# Designing an antibody Fv against a bacterial head-tail adaptor protein

The target was a bacterial head-tail adaptor protein, whose residues carry no prefix here: MDELILLVQEAYSKDDIGQMIPQRTERAVWATLKSVTRAEWSNAGEMGMKPQLVAITPYVNYEGETTVIIGTDTPIEFSVYRTFHSTVDDTMELYLERKVGNDG

The starting Fv had heavy (H:) and light (L:) chains, each numbered sequentially: VH: QVQLVQSGAEVKKPGSSVKVSCKASGGSFKNVAISWVRQAPGQGLEYLGWIMPLSGLTKYNEKFKGRVTITADKSTSTAYMELSSLRSEDTAVYYCARMDMVFSRNYPWDVYWGQGTMVTVSS VL: DVVMTQSPLSLPVTLGQPASISCRSSQSLDLGKYYKMLYWFQQRPGQSPRRLIYKASNRYSGVPDRFSGSGSGTDFTLKISRVEAEDVGVYYCMQSIDTIPTFGQGTKLEIK

Here is the predicted structure of the unmutated complex.
Amino acid sequence: MDELILLVQEAYSKDDIGQMIPQRTERAVWATLKSVTRAEWSNAGEMGMKPQLVAITPYVNYEGETTVIIGTDTPIEFSVYRTFHSTVDDTMELYLERKVGNDG
Amino acid sequence: QVQLVQSGAEVKKPGSSVKVSCKASGGSFKNVAISWVRQAPGQGLEYLGWIMPLSGLTKYNEKFKGRVTITADKSTSTAYMELSSLRSEDTAVYYCARMDMVFSRNYPWDVYWGQGTMVTVSS
Amino acid sequence: DVVMTQSPLSLPVTLGQPASISCRSSQSLDLGKYYKMLYWFQQRPGQSPRRLIYKASNRYSGVPDRFSGSGSGTDFTLKISRVEAEDVGVYYCMQSIDTIPTFGQGTKLEIK
Repeated sequence: MDELILLVQEAYSKDDIGQMIPQRTERAVWATLKSVTRAEWSNAGEMGMKPQLVAITPYVNYEGETTVIIGTDTPIEFSVYRTFHSTVDDTMELYLERKVGNDG
Repeated sequence: QVQLVQSGAEVKKPGSSVKVSCKASGGSFKNVAISWVRQAPGQGLEYLGWIMPLSGLTKYNEKFKGRVTITADKSTSTAYMELSSLRSEDTAVYYCARMDMVFSRNYPWDVYWGQGTMVTVSS
Repeated sequence: DVVMTQSPLSLPVTLGQPASISCRSSQSLDLGKYYKMLYWFQQRPGQSPRRLIYKASNRYSGVPDRFSGSGSGTDFTLKISRVEAEDVGVYYCMQSIDTIPTFGQGTKLEIK
């Protein structure tokens, strides 16, 4: 299941007076979405809190972003809690946990 | 300056295969796809599929499933589209296009088209 | 598959008059808050397609400002404020919300 996902990175830079300010970038990339394996699901706080997903994208697409946004009409934010570089197919697997508190 | 130069026109018999090349110059292959689009005489544009040359990731239009193969050679900056089991309705101009596959919020989503390759399938 | 429907398919226009081309998609092309996954291309007679608009409303460099794009969701419009002779050709919208993009049928713009 291939979908566009938004890779979001928040970093800090200095302004003209040396104050650290956040910088936020967003980039849309293609990814394959898969369910987390049963082993990871059952051990990692499955308690019905959030769906867990794996987003798989070509390695060159990933620049270390820690937030992923998925969905067109009702976007859902995820944190990247684990990554894995698959060298067989040169992909990056992003293990996603739904962010809490923005249900509004 | 990004340029895409395609191989020359081809005349093929039904049941055979054709392989069209697309050489890209003047740009990085990082985060781009080489796409293949065709246009039958007097008709609209139809997407065949694409390849990201650096990763090898390919995607195909299901309509052409099993008949189209898209490959790339990074060392020559050339992509290829091969269409097998040709039929007369495959007569078309075949275009390659270089398209960004990382869609920046702030920068243009680049697209550059090749000149097209006429493929004629006739008995 | 995302179906793209253009109207009109044929558009005769008097030189200097405005033109408007509609593109409707079978599903929303919005991605998040800031993205509209829609392109417009121009194909002059005998030529390859040429890029006009990305992200529904952003003109590429070198595209005259008489071309403008608008819309969101499933309804998009390409406008030409004053048609010139060089604008003759076929105009295509293309969605990129799906892994395999699809084009509208094309709108043939002709001078009356």

All structures and binding effects described here were computed, and would need experiments to confirm them.

## Side chains in CDR-L1 and CDR-H3

The first design made the change L:L31W, replacing a leucine in CDR-L1 with a bulky aromatic residue. The starting Fv could not be placed reliably on the target, so L:Leu31 had no assignable partners. For predicted binding, the change was harmful. The pose remained uncertain, leaving no structural explanation, and the starting sequence stayed as the baseline, the best design so far.

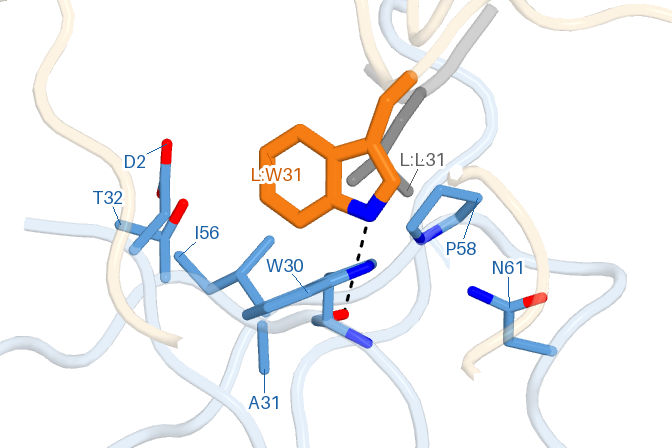
L:L31W, with the old binder laid onto the new pose, shows the old side chain in gray, the new one in orange and target residues including Asp2, Trp30 and Pro58 in blue. Each close-up shows one of several predicted models, with close polar atoms joined by dashes; the text goes by what most predictions agree on, which may be fewer bonds.

H:R105I exchanged a charged CDR-H3 residue, likewise without assignable contacts, for a branched hydrophobic one. Against the target, this form was predicted to perform worse than the baseline. Again there was no dependable pose from which to read a cause.

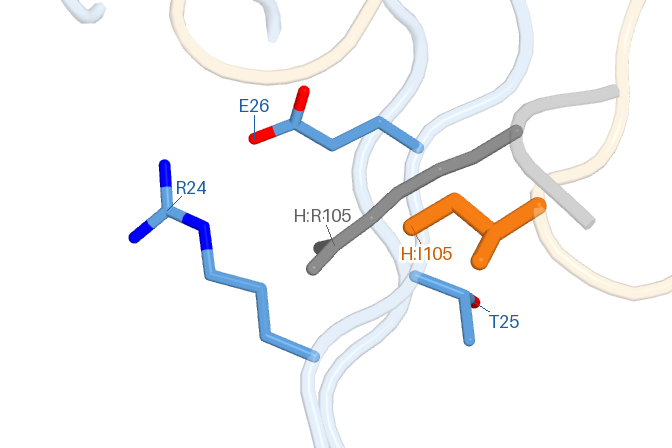
H:R105I is shown with target residues Arg24, Thr25 and Glu26.

## Position 99 in CDR-L3

L:T99I replaced a threonine, whose partners were also undefined, keeping its branched shape while removing its hydroxyl. When it was introduced, the modelled complex was far tighter, and this design became the baseline. The Fv now adopted a well-defined pose, with L:Ile99 resting against target Asp2 and Trp30. Isoleucine probably offered the broad indole ring of Trp30 a better nonpolar partner than threonine had.

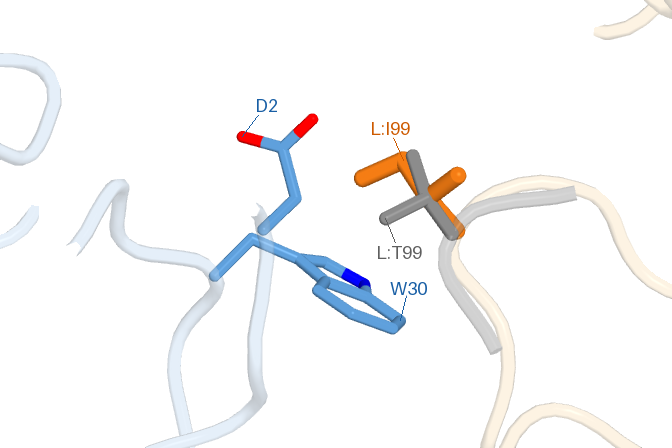
L:T99I is shown with target residues Asp2 and Trp30.

L:I99W put a much larger side chain in place of the isoleucine that touched Asp2 and Trp30. Computed binding came out far weaker than for the baseline, so isoleucine stayed. Tryptophan touched the same target residues, and the contacts alone did not explain the loss. Taken with threonine, it suggested that the site needed a nonpolar group of limited size.

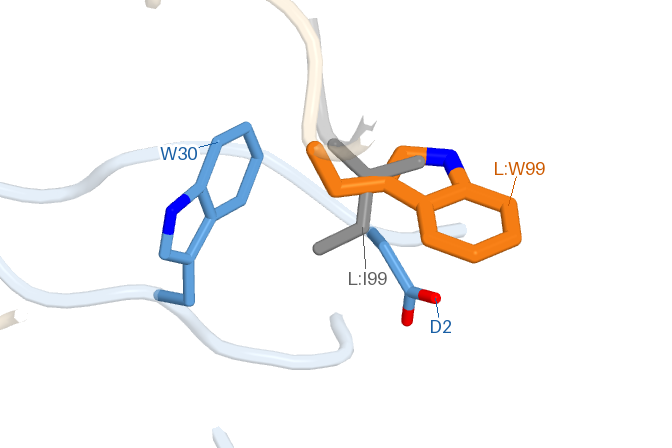
L:I99W is shown with target residues Asp2 and Trp30.

## CDR-L1 and CDR-H3 along the target's strands

L:Y35F removed the hydroxyl from a CDR-L1 tyrosine that lay against target Leu6 and Ala28 and hydrogen-bonded to the backbone of Glu26. The change was predicted to benefit binding and was carried forward. L:Phe35 gave up the hydrogen bond, kept Leu6 and Ala28, and packed against Glu26. A buried hydroxyl must shed its water, and this hydrogen bond may not have repaid that cost.

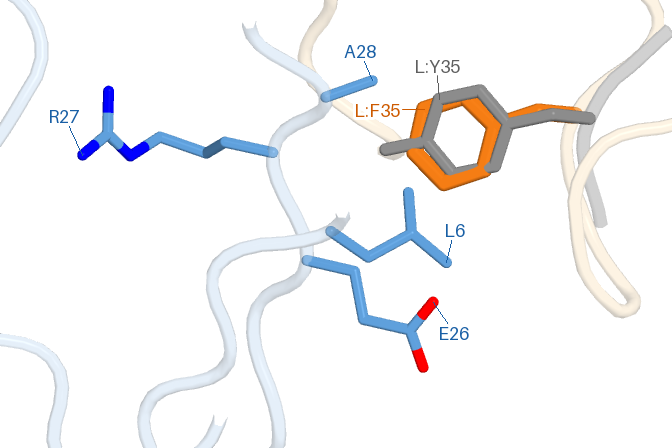
L:Y35F is shown with target residues Leu6, Glu26, Arg27 and Ala28.

L:D30L replaced a CDR-L1 aspartate that only grazed Thr72, in a target loop. This form performed worse than the baseline in the prediction and was dropped. Leucine made only glancing contact with Thr72 and Asp73. Elsewhere, H:Met101 gained contact with Trp30 while H:Met52 lost Pro58. The change probably left a hydrophobic group exposed, with little surface to bury it against.

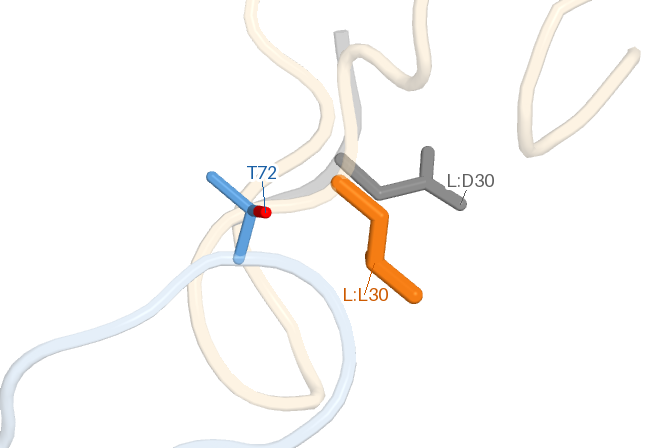
L:D30L is shown with target residue Thr72.

H:R105Y altered the CDR-H3 arginine, which in this baseline leaned on target Glu26 and shared a backbone-to-backbone hydrogen bond with it. With tyrosine introduced, the modelled complex was weaker, and arginine was retained. The backbone bond survived, but packing against Glu26 did not. H:Met52 and H:Ser55 also lost Pro58, and L:Phe35 lost Ala28, suggesting that accommodating the rigid ring shifted the wider interface.

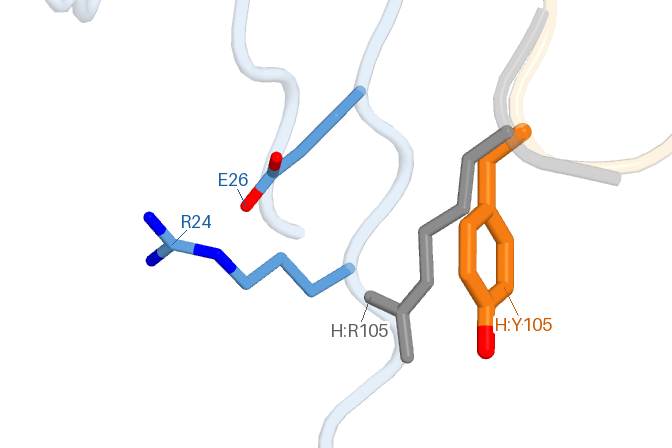
H:R105Y is shown with target residues Arg24 and Glu26.

L:F35P substituted proline for the ring that covered target Leu6, Glu26 and Ala28. Predicted binding came out far weaker than for the baseline, which kept its phenylalanine. The Fv could no longer be placed with confidence. Proline both removes the aromatic surface and restricts the backbone, so lost packing, a distorted CDR-L1 or both could have been responsible.

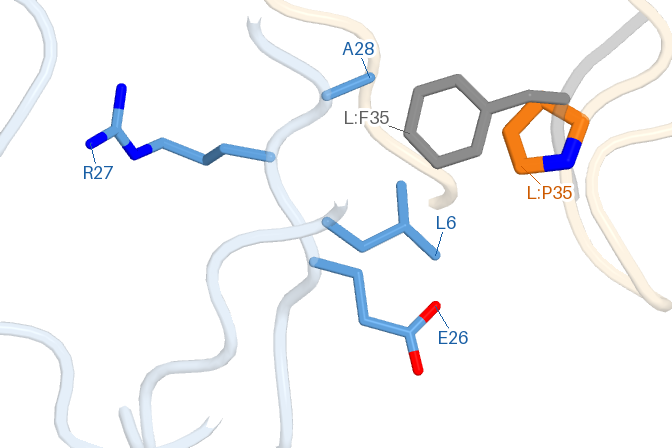
L:F35P is shown with target residues Leu6, Glu26, Arg27 and Ala28.

H:F103W enlarged a CDR-H3 aromatic residue that touched target Leu4 and Ala28 and formed a main-chain hydrogen bond with Ala28. For computed binding, the change was beneficial, and it joined the baseline. H:Trp103 preserved those interactions and also reached Trp30, so the larger ring probably covered more of the hydrophobic strand surface.

Other contacts shifted too and may have contributed. H:Lys30 gained a salt bridge with Glu63, and H:Met101 settled against Trp30. Meanwhile, H:Asn31 lost its hydrogen bonds to Asn61 and the Val60 backbone, and H:Met52 lost Pro58.

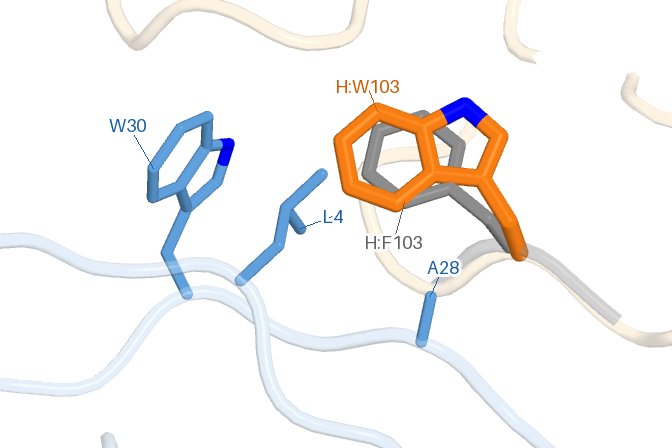
H:F103W is shown with target residues Leu4, Ala28 and Trp30.

## The light chain around target Leu4

L:S96D placed a negative charge in CDR-L3, where serine had only brushed target Leu4 and Trp30. This form was predicted to perform worse than the baseline and was set aside. Aspartate made the same marginal contacts, while the H:Lys30 salt bridge to Glu63 and the H:Met101 contact with Trp30 disappeared. A carboxylate beside nonpolar residues probably paid a desolvation cost without finding a partner.

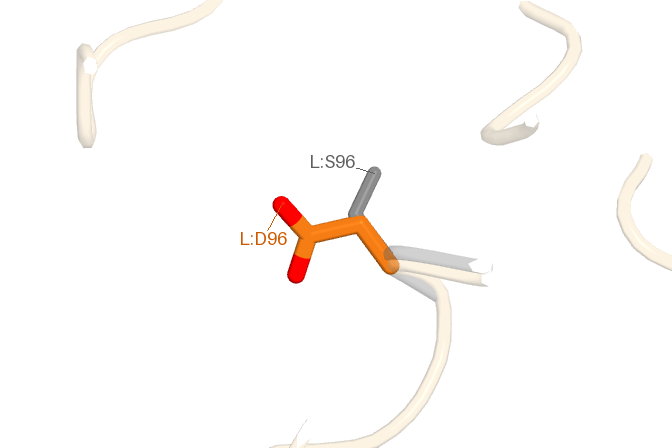
L:S96D is shown with no target residue close enough to be drawn.

L:I97L moved the branch point of the neighbouring side chain, which sat at the fringe of target Leu4, Trp30 and Thr72. The modelled complex was essentially no different in strength, and the baseline stood. Leucine touched the same residues just as lightly. With so little contact, the exact shape of this side chain apparently mattered little.

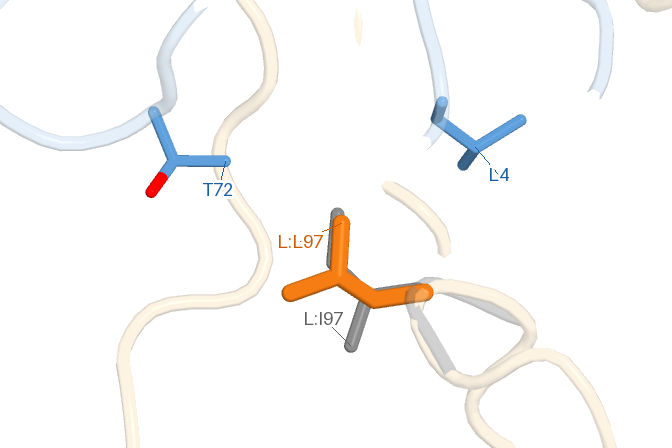
L:I97L is shown with target residues Leu4 and Thr72.

L:L31E introduced a charge at the CDR-L1 leucine that now nestled against target Leu4 and Leu6. Computed binding came out far weaker than for the baseline, and leucine was kept. Glutamate retained contact with Leu4 but lost Leu6. The likely penalty was twofold: a cluster of leucines was broken up, and a charged group was pressed against an oily surface.

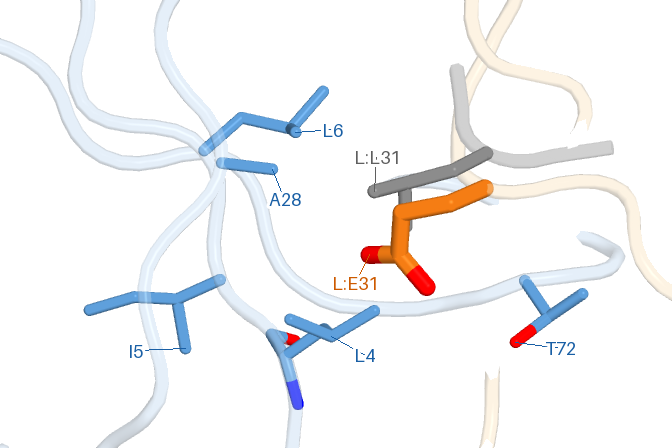
L:L31E is shown with target residues including Leu4, Leu6 and Ala28.

## Around target Arg24 and Glu26

H:R105I was tried again, on the current baseline. Here the arginine packed against target Glu26 and formed both a salt bridge and a backbone hydrogen bond with it, but also lay near the positive Arg24. For predicted binding, the change was inconsequential, and it was not adopted.

H:Ile105 kept the backbone bond and touched Thr25 and Glu26. New packing and relief from repulsion may have offset the lost salt bridge. The same change had been unfavorable in the starting Fv, so its effect depended on the surrounding sequence.

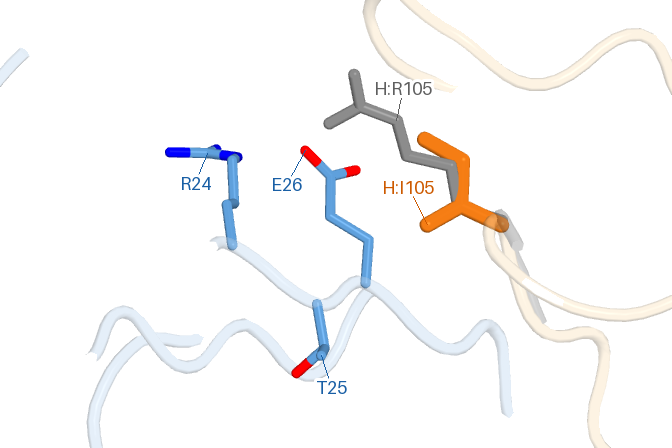
H:R105I is shown with target residues Arg24, Thr25 and Glu26.

L:Y34R replaced a CDR-L1 tyrosine that rested on target Glu26. The arginine form performed worse than the baseline in the prediction and was discarded. It made a salt bridge with Glu26 but came close to Arg24, and H:Met101 lost Trp30. Repulsion and the loss of the ring's packing probably outweighed the new ion pair, a reminder that a target charge has to be read together with its neighbours.

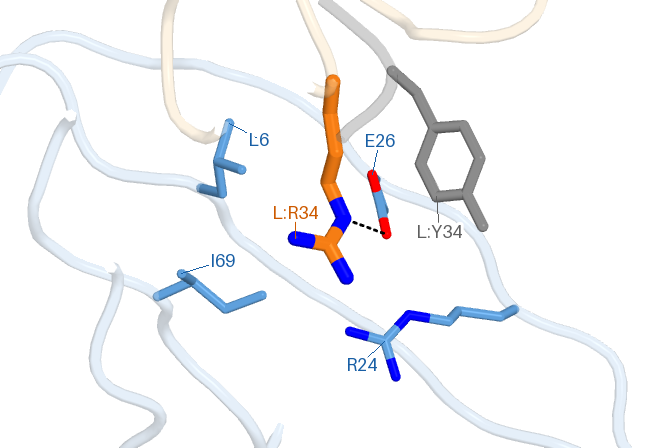
L:Y34R is shown with target residues Leu6, Arg24, Glu26 and Ile69.

L:F35Y returned the hydroxyl to the ring lying against target Leu6, Glu26 and Ala28. When it was introduced, the modelled complex was weaker, so phenylalanine remained. The hydrogen bond to the Glu26 backbone reappeared in place of packing on that residue, while L:Tyr34 lost Glu26 and H:Met101 lost Trp30. The swap had now favored phenylalanine in both directions, supporting the inference that this site suited a wholly nonpolar ring.

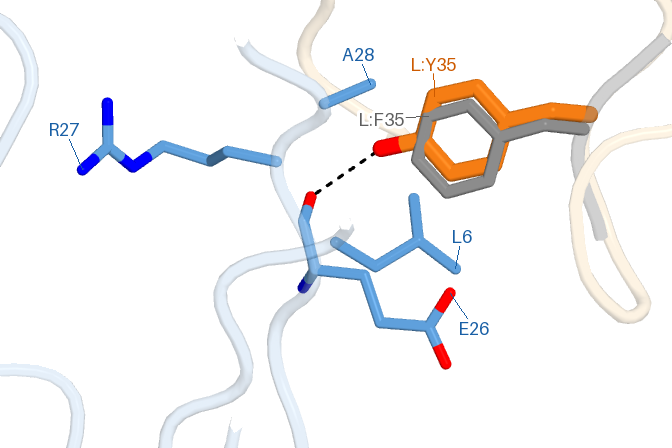
L:F35Y is shown with target residues Leu6, Glu26, Arg27 and Ala28.

## The hydrophobic face and its rim

L:I97R put a long, positive side chain where isoleucine had skimmed target Leu4, Trp30 and Thr72. Predicted binding came out about equal to the baseline, which was left unchanged. Arginine packed against Leu4 and hydrogen-bonded to Thr72. Those gains may have been cancelled by the cost of ordering and partly desolvating a flexible, charged group at the rim.

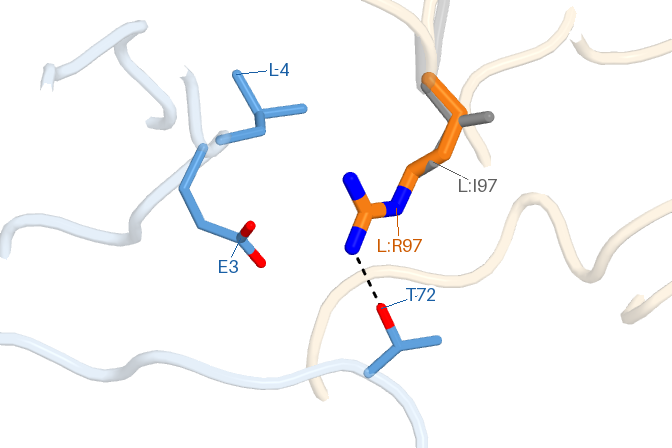
L:I97R is shown with target residues Glu3, Leu4 and Thr72.

L:F35V exchanged the ring spanning target Leu6, Glu26 and Ala28 for a small hydrophobic side chain. For computed binding, this was very harmful, and it was not kept. Valine only grazed Glu26. In addition, L:Tyr34 lost Glu26, H:Val102 lost Asn61, and the H:Lys30 salt bridge to Glu63 broke. Hydrophobicity alone seemed insufficient without the reach and flat surface of a ring.

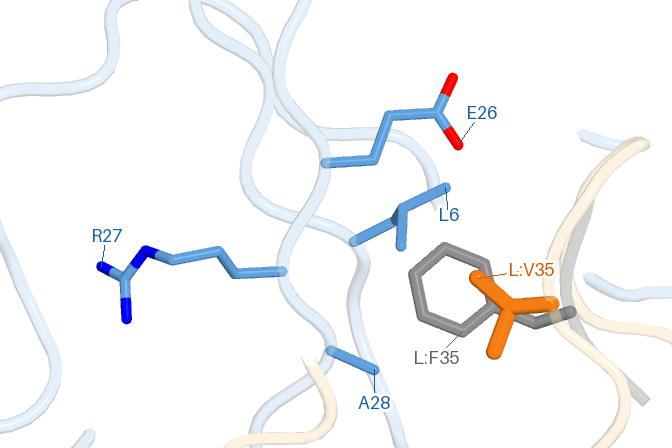
L:F35V is shown with target residues Leu6, Glu26, Arg27 and Ala28.

H:M101L replaced the flexible CDR-H3 methionine that lay against target Trp30. This form was predicted to perform on a par with the baseline, and methionine stayed. Leucine kept the Trp30 contact, and H:Asn31 regained its hydrogen bond to the Val60 backbone. Either medium-sized nonpolar side chain appeared able to serve here.

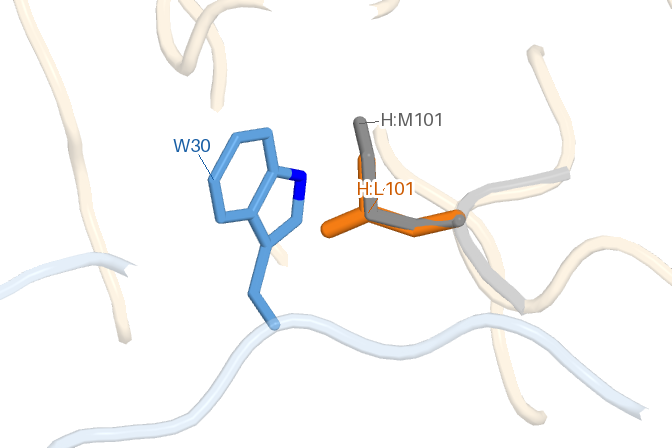
H:M101L is shown with target residue Trp30.

## The interface as a whole

The best design overall carried L:T99I, L:Y35F and H:F103W. It had a confidently modelled interface and was predicted to bind far better than the starting Fv.

Its sequence was: VH: QVQLVQSGAEVKKPGSSVKVSCKASGGSFKNVAISWVRQAPGQGLEYLGWIMPLSGLTKYNEKFKGRVTITADKSTSTAYMELSSLRSEDTAVYYCARMDMVWSRNYPWDVYWGQGTMVTVSS VL: DVVMTQSPLSLPVTLGQPASISCRSSQSLDLGKYFKMLYWFQQRPGQSPRRLIYKASNRYSGVPDRFSGSGSGTDFTLKISRVEAEDVGVYYCMQSIDIIPTFGQGTKLEIK

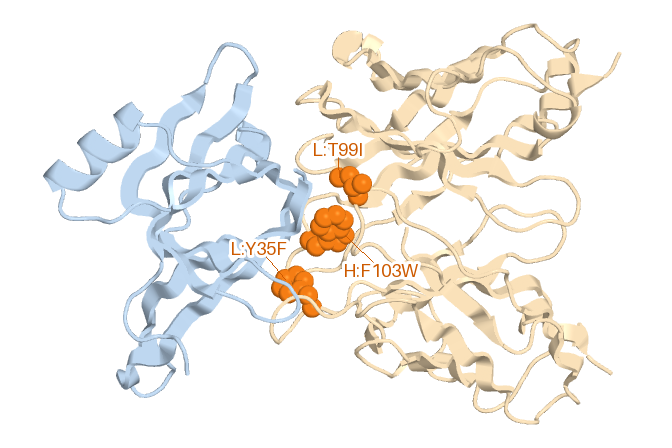
The whole final complex is shown with the target in pale blue, the binder in pale orange and the side chains that differ from the start as orange spheres.

The predictions favored well-fitted nonpolar coverage of the target's strand residues Leu4, Leu6, Ala28 and Trp30. At L:99, isoleucine did far better than polar threonine or bulky tryptophan. At L:35, phenylalanine did better than tyrosine and far better than valine or proline. At H:103, tryptophan extended the coverage to Trp30, and at L:31, leucine was preferred to both alternatives tried.

Around this core, CDR-H3 made backbone hydrogen bonds to Glu26 and Ala28. H:Trp50 and L:Met37 added packing on Trp30 and Leu4, and H:Lys30 and H:Lys59 formed salt bridges with Glu63 and Asp2, although these side chains were never varied. There was latitude for leucine or arginine at L:97, leucine at H:101 and, in the improved Fv only, isoleucine at H:105.

The predictions argued against acidic residues beside the hydrophobic face at L:31 and L:96, leucine at the peripheral L:30, tyrosine at H:105, and arginine at L:34 near target Arg24. An added hydrogen bond or salt bridge was not enough to improve modelled binding. What the predictions favored on this target was a nonpolar side chain of the appropriate size at each core position.